# Minibinder variants against a Rhodobacterales DUF427 protein

The target was a DUF427 domain-containing protein from Rhodobacterales.

Target sequence: MSDHITIRKAPGKWSVRSGGAILGESSDALELSEGDLPPVIYFPRADIAMAFLDRSDKTTHCPHKGDASYYSIVNRSSVTKDAVWSYEDPLPAMERIKGYLAFVLSDSVKVEQI

Starting binder sequence: SLAGAENEDTIRAEVFARFLRRGVDRVLAQLESPGRRAFLIMLLEDGADTHRRKVAEGHDPLTVARQVARWMDLELADALELERADRAR

Folding the sequences together gives this model.
């Protein structure tokens, strides 16, 4: 299998925005690299404005990571459906990202090093 | 900082909304951009409504207040930084 997965502390400070508003910033984010795929930034749950996230019914399964739960980003004027995922009970090899949040990037959802 | 002021009095919805508004008003006075001011007013409304909704759904009021206040601090700092960057050009 070429599903080589590495996790490291993401260098520097990272932010995530939705619709121009900051949802969070972290110096403790993790970078997950999997094969030739673009790296994914995982944010500590404590560094994200969880009040704007609603748990959804969507789940997906990765044989290397486990079951991902999804959240929608919800504010007064909009819902960005299923824009956030988390492995809340990951397989043992992925324990380091347990409970961290990753974001589905789009025109409205941006993750950037700052 | 708004995040450091959460207590039992500030977790009631109407008190919390006024608490957020005071923080936003102080920053609005430092912004010249009408668009940036309008955006912050929208964020104030989002924060207050989100707190009210989450509490009505049964979430712990103090936990929600801390999340919203910490978020608002980030937004206020960002607005000031963007304003300073625009003026430096």
């Amino acid at each position: 299998m070429s599903d080589h997965i590495t996790i490291r502390k993401a260098p520097g400070k990272w932010s995530v925005r939705s619709g121009g508003a900051i949802l969070g910033e972290s110096s403790d984010a993790l970078e997950l690299s999997e094969g030739d795929l673009p790296p994914v930034i995982y944010f500590p749950r404590a560094d994200i404005a969880m009040a704007f996230l609603d748990r959804s019914d969507k789940t997906t399964h990765c044989p290397h990571k486990g079951d991902a739960s999804y959240y929608s980003i919800v504010n007064r004027s909009s819902v960005t459906k299923d824009a956030v995922w988390s492995y809340e009970d990951p397989l043992p090899a992925m324990e380091r990202i347990k409970g961290y949040l990753a974001f589905v990037l789009s025109d409205s959802v941006k993750v950037e090093q700052i | 900082s708004l995040a450091g002021a959460e207590n039992e009095d500030t977790i009631r919805a109407e008190v919390f909304a006024r608490f957020l508004r005071r923080g936003v008003d102080r920053v609005l006075a430092q912004l010249e951009s009408p668009g940036r001011r309008a955006f912050l007013i929208m964020l104030l409304e989002d924060g207050a409504d989100t707190h009210r909704r989450k509490v009505a759904e049964g979430h712990d009021p103090l936990t929600v207040a801390r999340q919203v206040a910490r978020w608002m601090d980030l937004e206020l700092a960002d607005a000031l930084e963007l304003e300073r960057a625009d003026r430096a050009r």

All structures and binding outcomes described here were predicted computationally, not measured.

Step 1. D46A and K54R, both in binder helix 2, were strongly disfavored by the calculation relative to the starting design, which remained the baseline. Binder D46 had rested against target N75 and hydrogen-bonded to the backbone of target R76. Binder K54 had touched target A51, hydrogen-bonded to the L53 backbone and formed a salt bridge with target D54. The variant could not be placed reliably, and neither edit could be blamed individually.

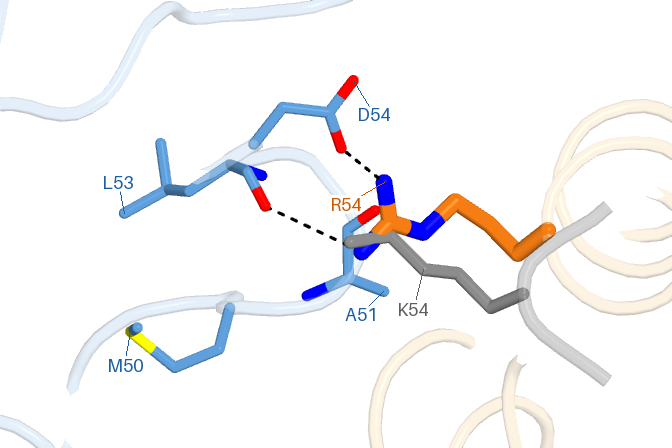
K54R near target M50, A51, L53 and D54, with the old side chain in gray, the new one in orange and target residues in blue. Throughout, dashed lines are the polar contacts of just the one model drawn; the description keeps to bonds found in a majority of the models.

Step 2. With E45A in helix 2, predicted affinity decreased sharply. The glutamate had lain against target loop residue R76 and paired with its charge, whereas alanine hardly reached it. Loss of that pairing was a possible cause, although a single substitution could not establish that the position needed a charge.

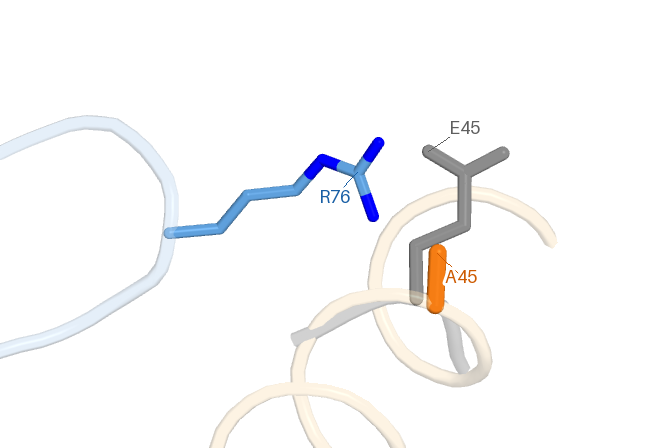
E45A beside target R76.

Step 3. K54Y in helix 2 and L74R in helix 3 together caused a large decrease in predicted affinity. Tyrosine could not supply the lysine's positive charge opposite target D54, and arginine put a charge where leucine had contacted target I22 and G24. Either could have been costly, but the modelled complex was too uncertain to show new contacts.

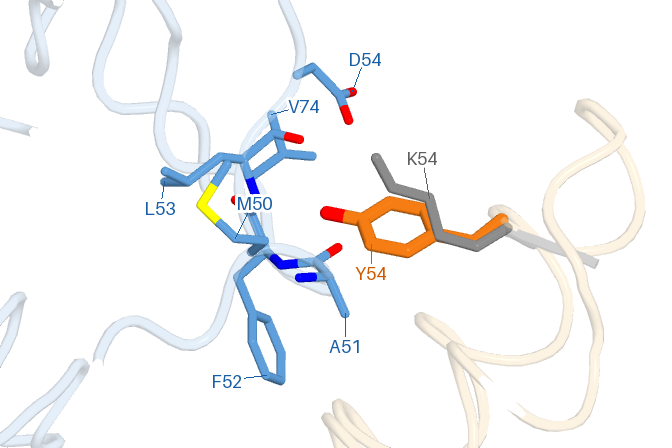
K54Y laid onto the baseline pose, with target M50 to D54 and V74.

Step 4. The calculation strongly disfavored D46Y combined with K54Y. Bulky rings replaced the charged helix 2 residues that had bonded to the target backbone at R76 and L53. No dependable binding arrangement emerged. Removal of binder K54 was shared with steps 1 and 3, though in each case a second edit clouded its role.

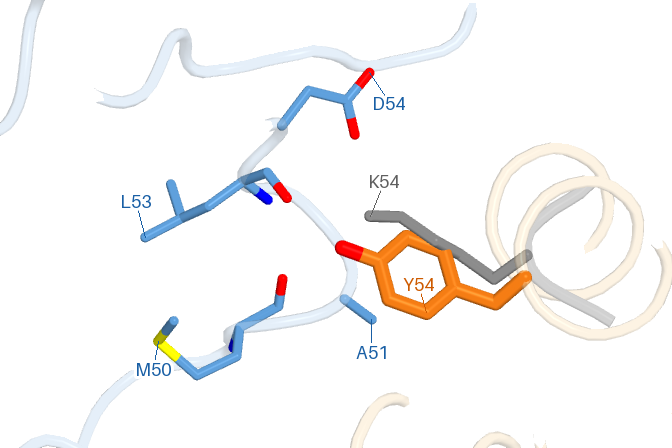
K54Y superimposed on the baseline pose, near target M50, A51, L53 and D54.

Step 5. E75W in helix 3 greatly decreased predicted affinity. The glutamate had fitted against target strand residues A21 and I22 and hydrogen-bonded to the I22 backbone. The variant's position on the target was unresolved. An indole may have been too large for this site, or unable to reproduce the bond.

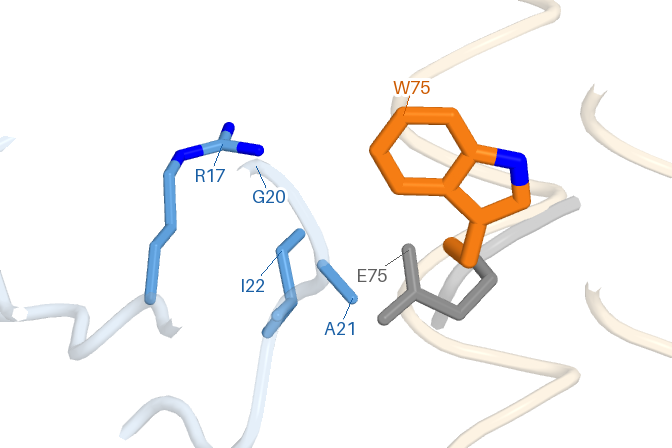
E75W with target R17, G20, A21 and I22.

Step 6. The helix 2 pair F39V and R53Y was heavily disfavored by the calculation. Binder F39 had covered target A21, and binder R53 had formed a salt bridge with target D54. A shorter hydrophobic side chain and a missing positive charge were both plausible costs, but their effects were not separated, and the variant had no trustworthy placement.

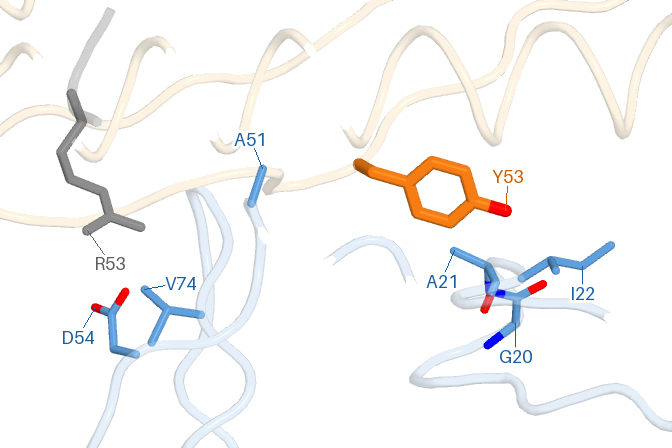
R53Y laid onto the baseline pose, with target residues including A51, D54 and V74.

Step 7. Predicted affinity decreased steeply with L43V in helix 2. Leucine had only grazed target A21, and valine made no consistent contact. Elsewhere, binder L74 lost its packing against target I22, while binder R70 gained a hydrogen bond to the backbone of target A46. The β-branched valine, which suits helices less well than leucine, may have shifted the binder's fit.

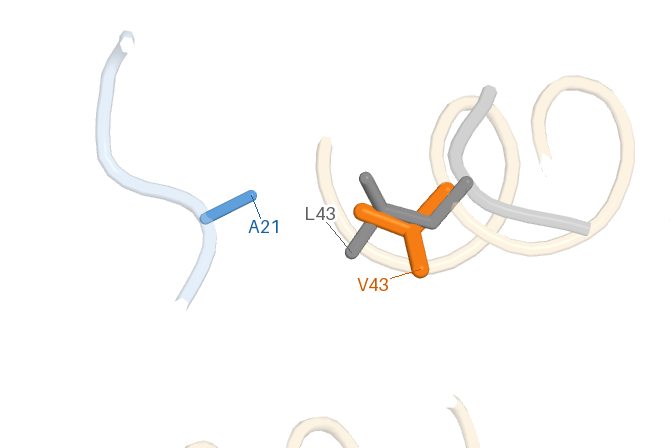
L43V next to target A21.

Step 8. T50Y, also in helix 2, was strongly disfavored by the calculation. Threonine had nestled against A51 and F52 in a target helix. With tyrosine, the binder could not be positioned with confidence, suggesting that this patch had too little room for a large ring.

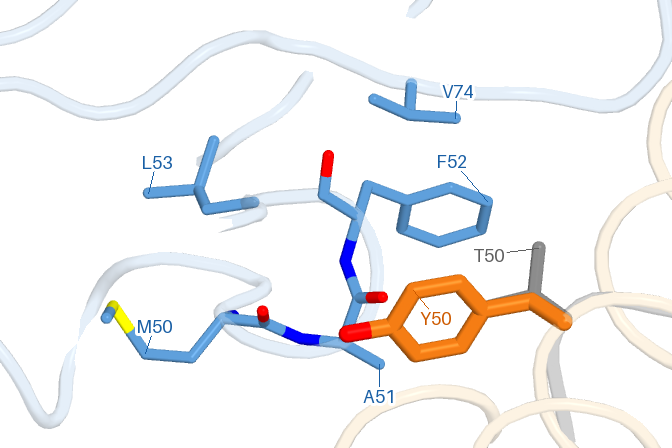
T50Y overlaid on the baseline pose, with target M50, A51, F52, L53 and V74.

Step 9. A29P in helix 1 and L44A in helix 2 left predicted affinity about the same. Neither position engaged the target consistently before or after, which may explain the tolerance despite proline's tendency to disrupt helices. The edits were not kept.

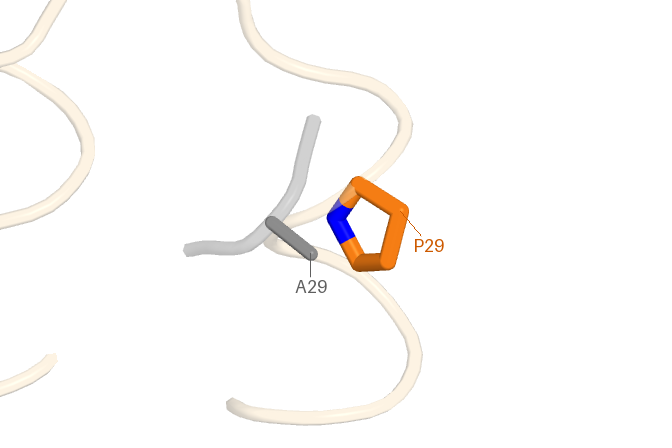
A29P, with no target residue near enough to be drawn.

Step 10. E45G was neither favored nor disfavored by the calculation, and the baseline stood. Like alanine in step 2, glycine gave up the salt bridge and scarcely reached target R76. Binder R70 gained a hydrogen bond to the target A46 backbone, and binder K54 stopped packing against target A51. The missing salt bridge therefore could not by itself explain step 2, and the contacts left the gap between alanine and glycine unexplained.

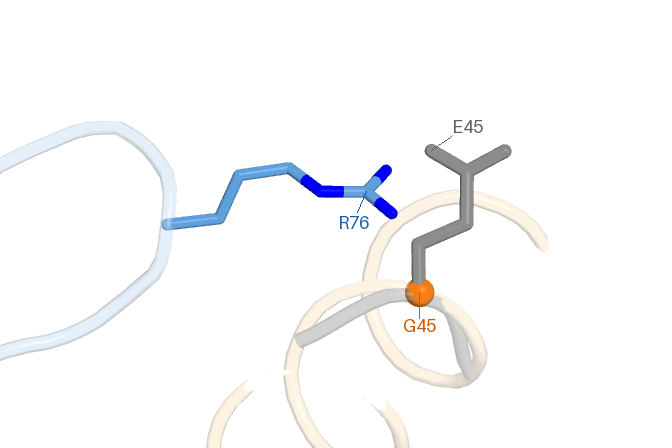
E45G beside target R76.

Step 11. K54H alone produced a large decrease in predicted affinity. The variant had no reliable binding geometry. Histidine is shorter than lysine and mostly neutral, so it probably could not both reach the target L53 backbone and pair with target D54. This step isolated position 54 and suggested that losing the lysine had contributed in steps 1, 3 and 4.

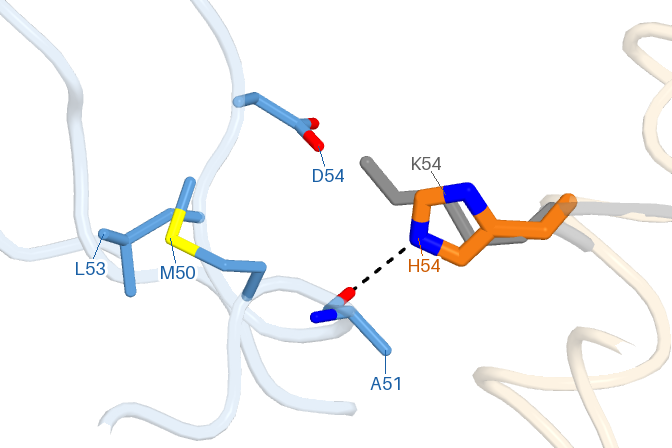
K54H among target M50, A51, L53 and D54.

Step 12. E6V in a binder loop and D78W in helix 3 were favored by the calculation, and both entered the baseline. Position 6 had no lasting target contact in either form. Binder D78 had touched target I22 and formed a salt bridge with R17. Tryptophan gave up that bridge, kept I22, and added packing against target I114 and a hydrogen bond to E25. Binder D49 also gained packing against target R76, and binder K54 exchanged its packing against A51 for a hydrogen bond to that residue's backbone. The broad indole surface was the likelier source of the gain, although neither edit was tested alone.

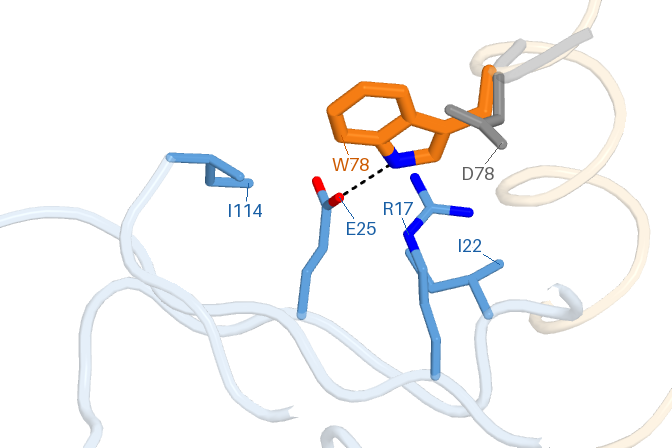
D78W with target R17, I22, E25 and I114.

Step 13. Combining L43V and E45G decreased predicted affinity relative to the new baseline, so neither was kept. Valine again lost the marginal contact with target A21, and glycine gave up the pairing with R76. Binder R53 gained contact with target V74, but binder D49 no longer packed against R76, and binder R70 lost a salt bridge with target D47. Steps 7 and 10 pointed to valine as the more probable cause.

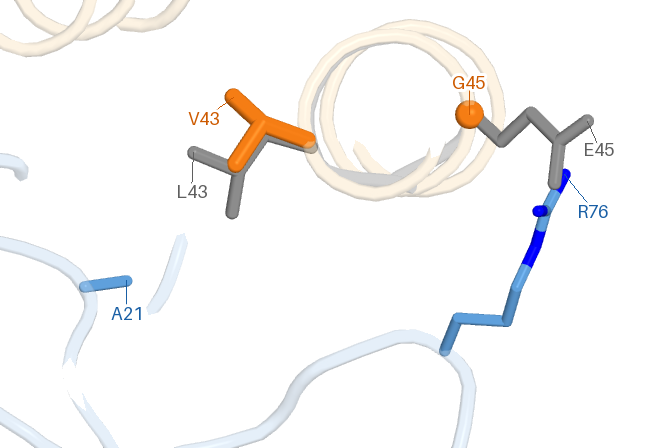
E45G and L43V near target R76 and A21.

Step 14. With E75N in helix 3, predicted affinity increased, and the variant became the baseline. Asparagine preserved the glutamate's contacts with target A21 and I22, including the backbone hydrogen bond. Binder L43 now settled against A21, while binder D46 lost its bond to the target R76 backbone. Taken with step 5, this suggested that a compact, neutral polar group suited the strand, although the unchanged contacts at position 75 did not themselves explain the gain.

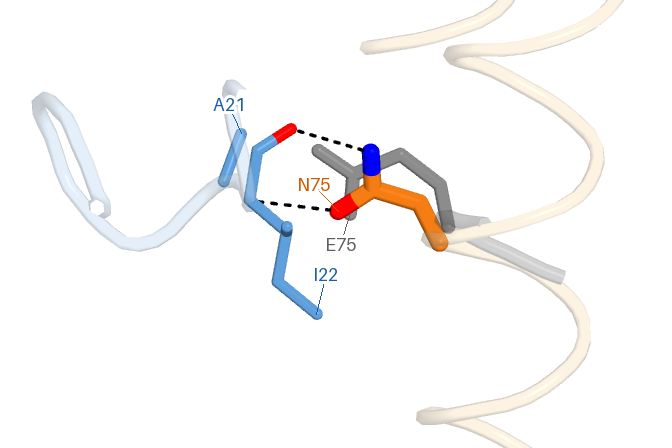
E75N against target A21 and I22.

Step 15. The calculation strongly disfavored F39L with G47V, both in helix 2. Phenylalanine had lain across target G20 and A21, whereas leucine only brushed G19 and G20. Position 47 stayed at the fringe of target F52. Among other shifts, binder Q67 lost contact with target M50, binder K54 reverted from hydrogen bonding to packing at A51, and binder D46 regained its bond to R76. As in step 6, loss of the aromatic ring was a plausible cause but was not isolated.

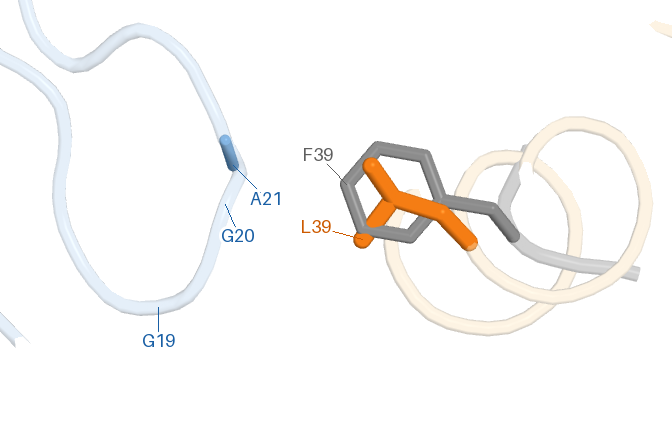
F39L near target G19, G20 and A21.

Step 16. H51F in helix 2 and W78E in helix 3 made little difference to predicted affinity and were not carried forward. Binder position 51 had no stable target contact either way. In this baseline, W78 rested only on target I22. Glutamate kept that contact and restored the salt bridge with target R17, while binder K54 lost its bond to the A51 backbone. Charge pairing may have compensated for the lost ring, though a contribution from H51F could not be excluded.

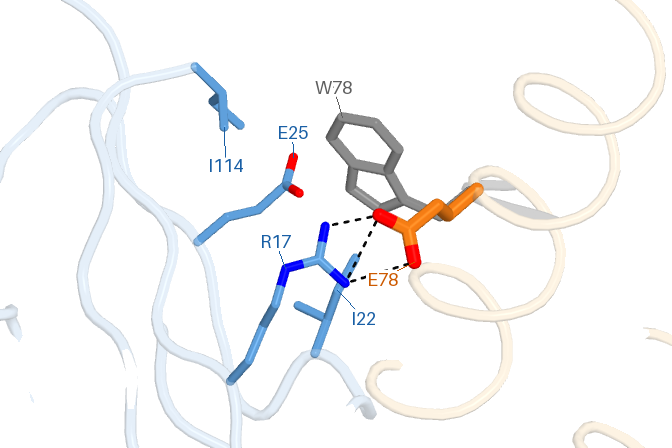
W78E with target R17, I22, E25 and I114.

Step 17. Predicted affinity was essentially unchanged by I11T, and the baseline was retained. This binder loop position made no persistent contact with the target as either isoleucine or threonine, consistent with the neutral result.

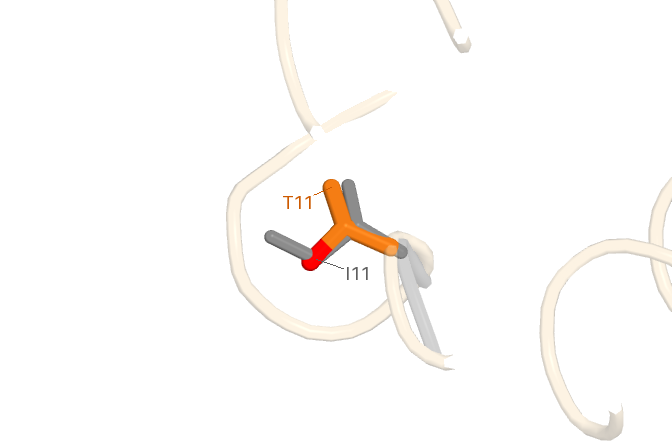
I11T, with no target residue within drawing range.

The best design overall was the baseline from step 14, carrying E6V, E75N and D78W. The calculation strongly favored it over the starting design, and its interface was predicted with confidence.

Final binder sequence: SLAGAVNEDTIRAEVFARFLRRGVDRVLAQLESPGRRAFLIMLLEDGADTHRRKVAEGHDPLTVARQVARWMDLNLAWALELERADRAR

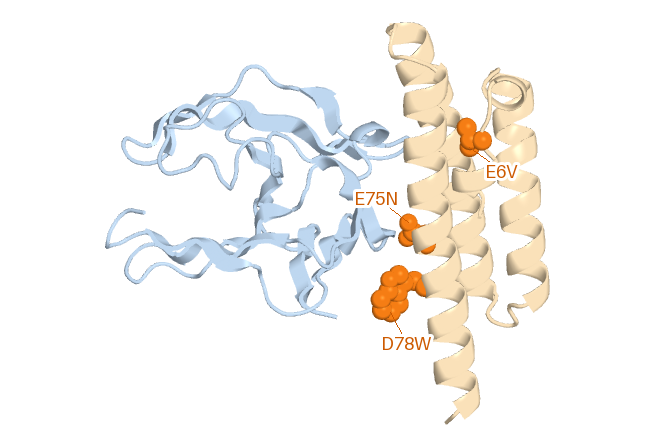
The whole final complex, with the target in pale blue, the binder in pale orange and side chains that differ from the start as orange spheres.

Against this target, the predictions favored an interface carried by binder helices 2 and 3. On helix 2, the clearest preferences were lysine at 54, reaching target D54 and the nearby backbone, a small residue such as threonine at 50 against target A51 and F52, and leucine at 43 near target A21. The best design also kept F39, D46 and R53, although these were changed only in paired edits. Position 45, facing target R76, accepted glutamate or, in the starting design, glycine.

On helix 3, the predictions favored a compact hydrogen-bonding residue, asparagine, at 75 against the target I22 backbone. Position 78 was served by tryptophan against I22, and comparably, alongside H51F, by glutamate paired with target R17. Binder Q67 and W71 bonded to the target backbone at A51 and I22 but were never varied, and L74 added nonpolar packing along the strand.

The single edits to avoid, according to the calculation, were large aromatics at 50 or 75, histidine at 54, valine at 43 and alanine at 45. Every variant that replaced binder K54 or F39 also had much lower predicted affinity.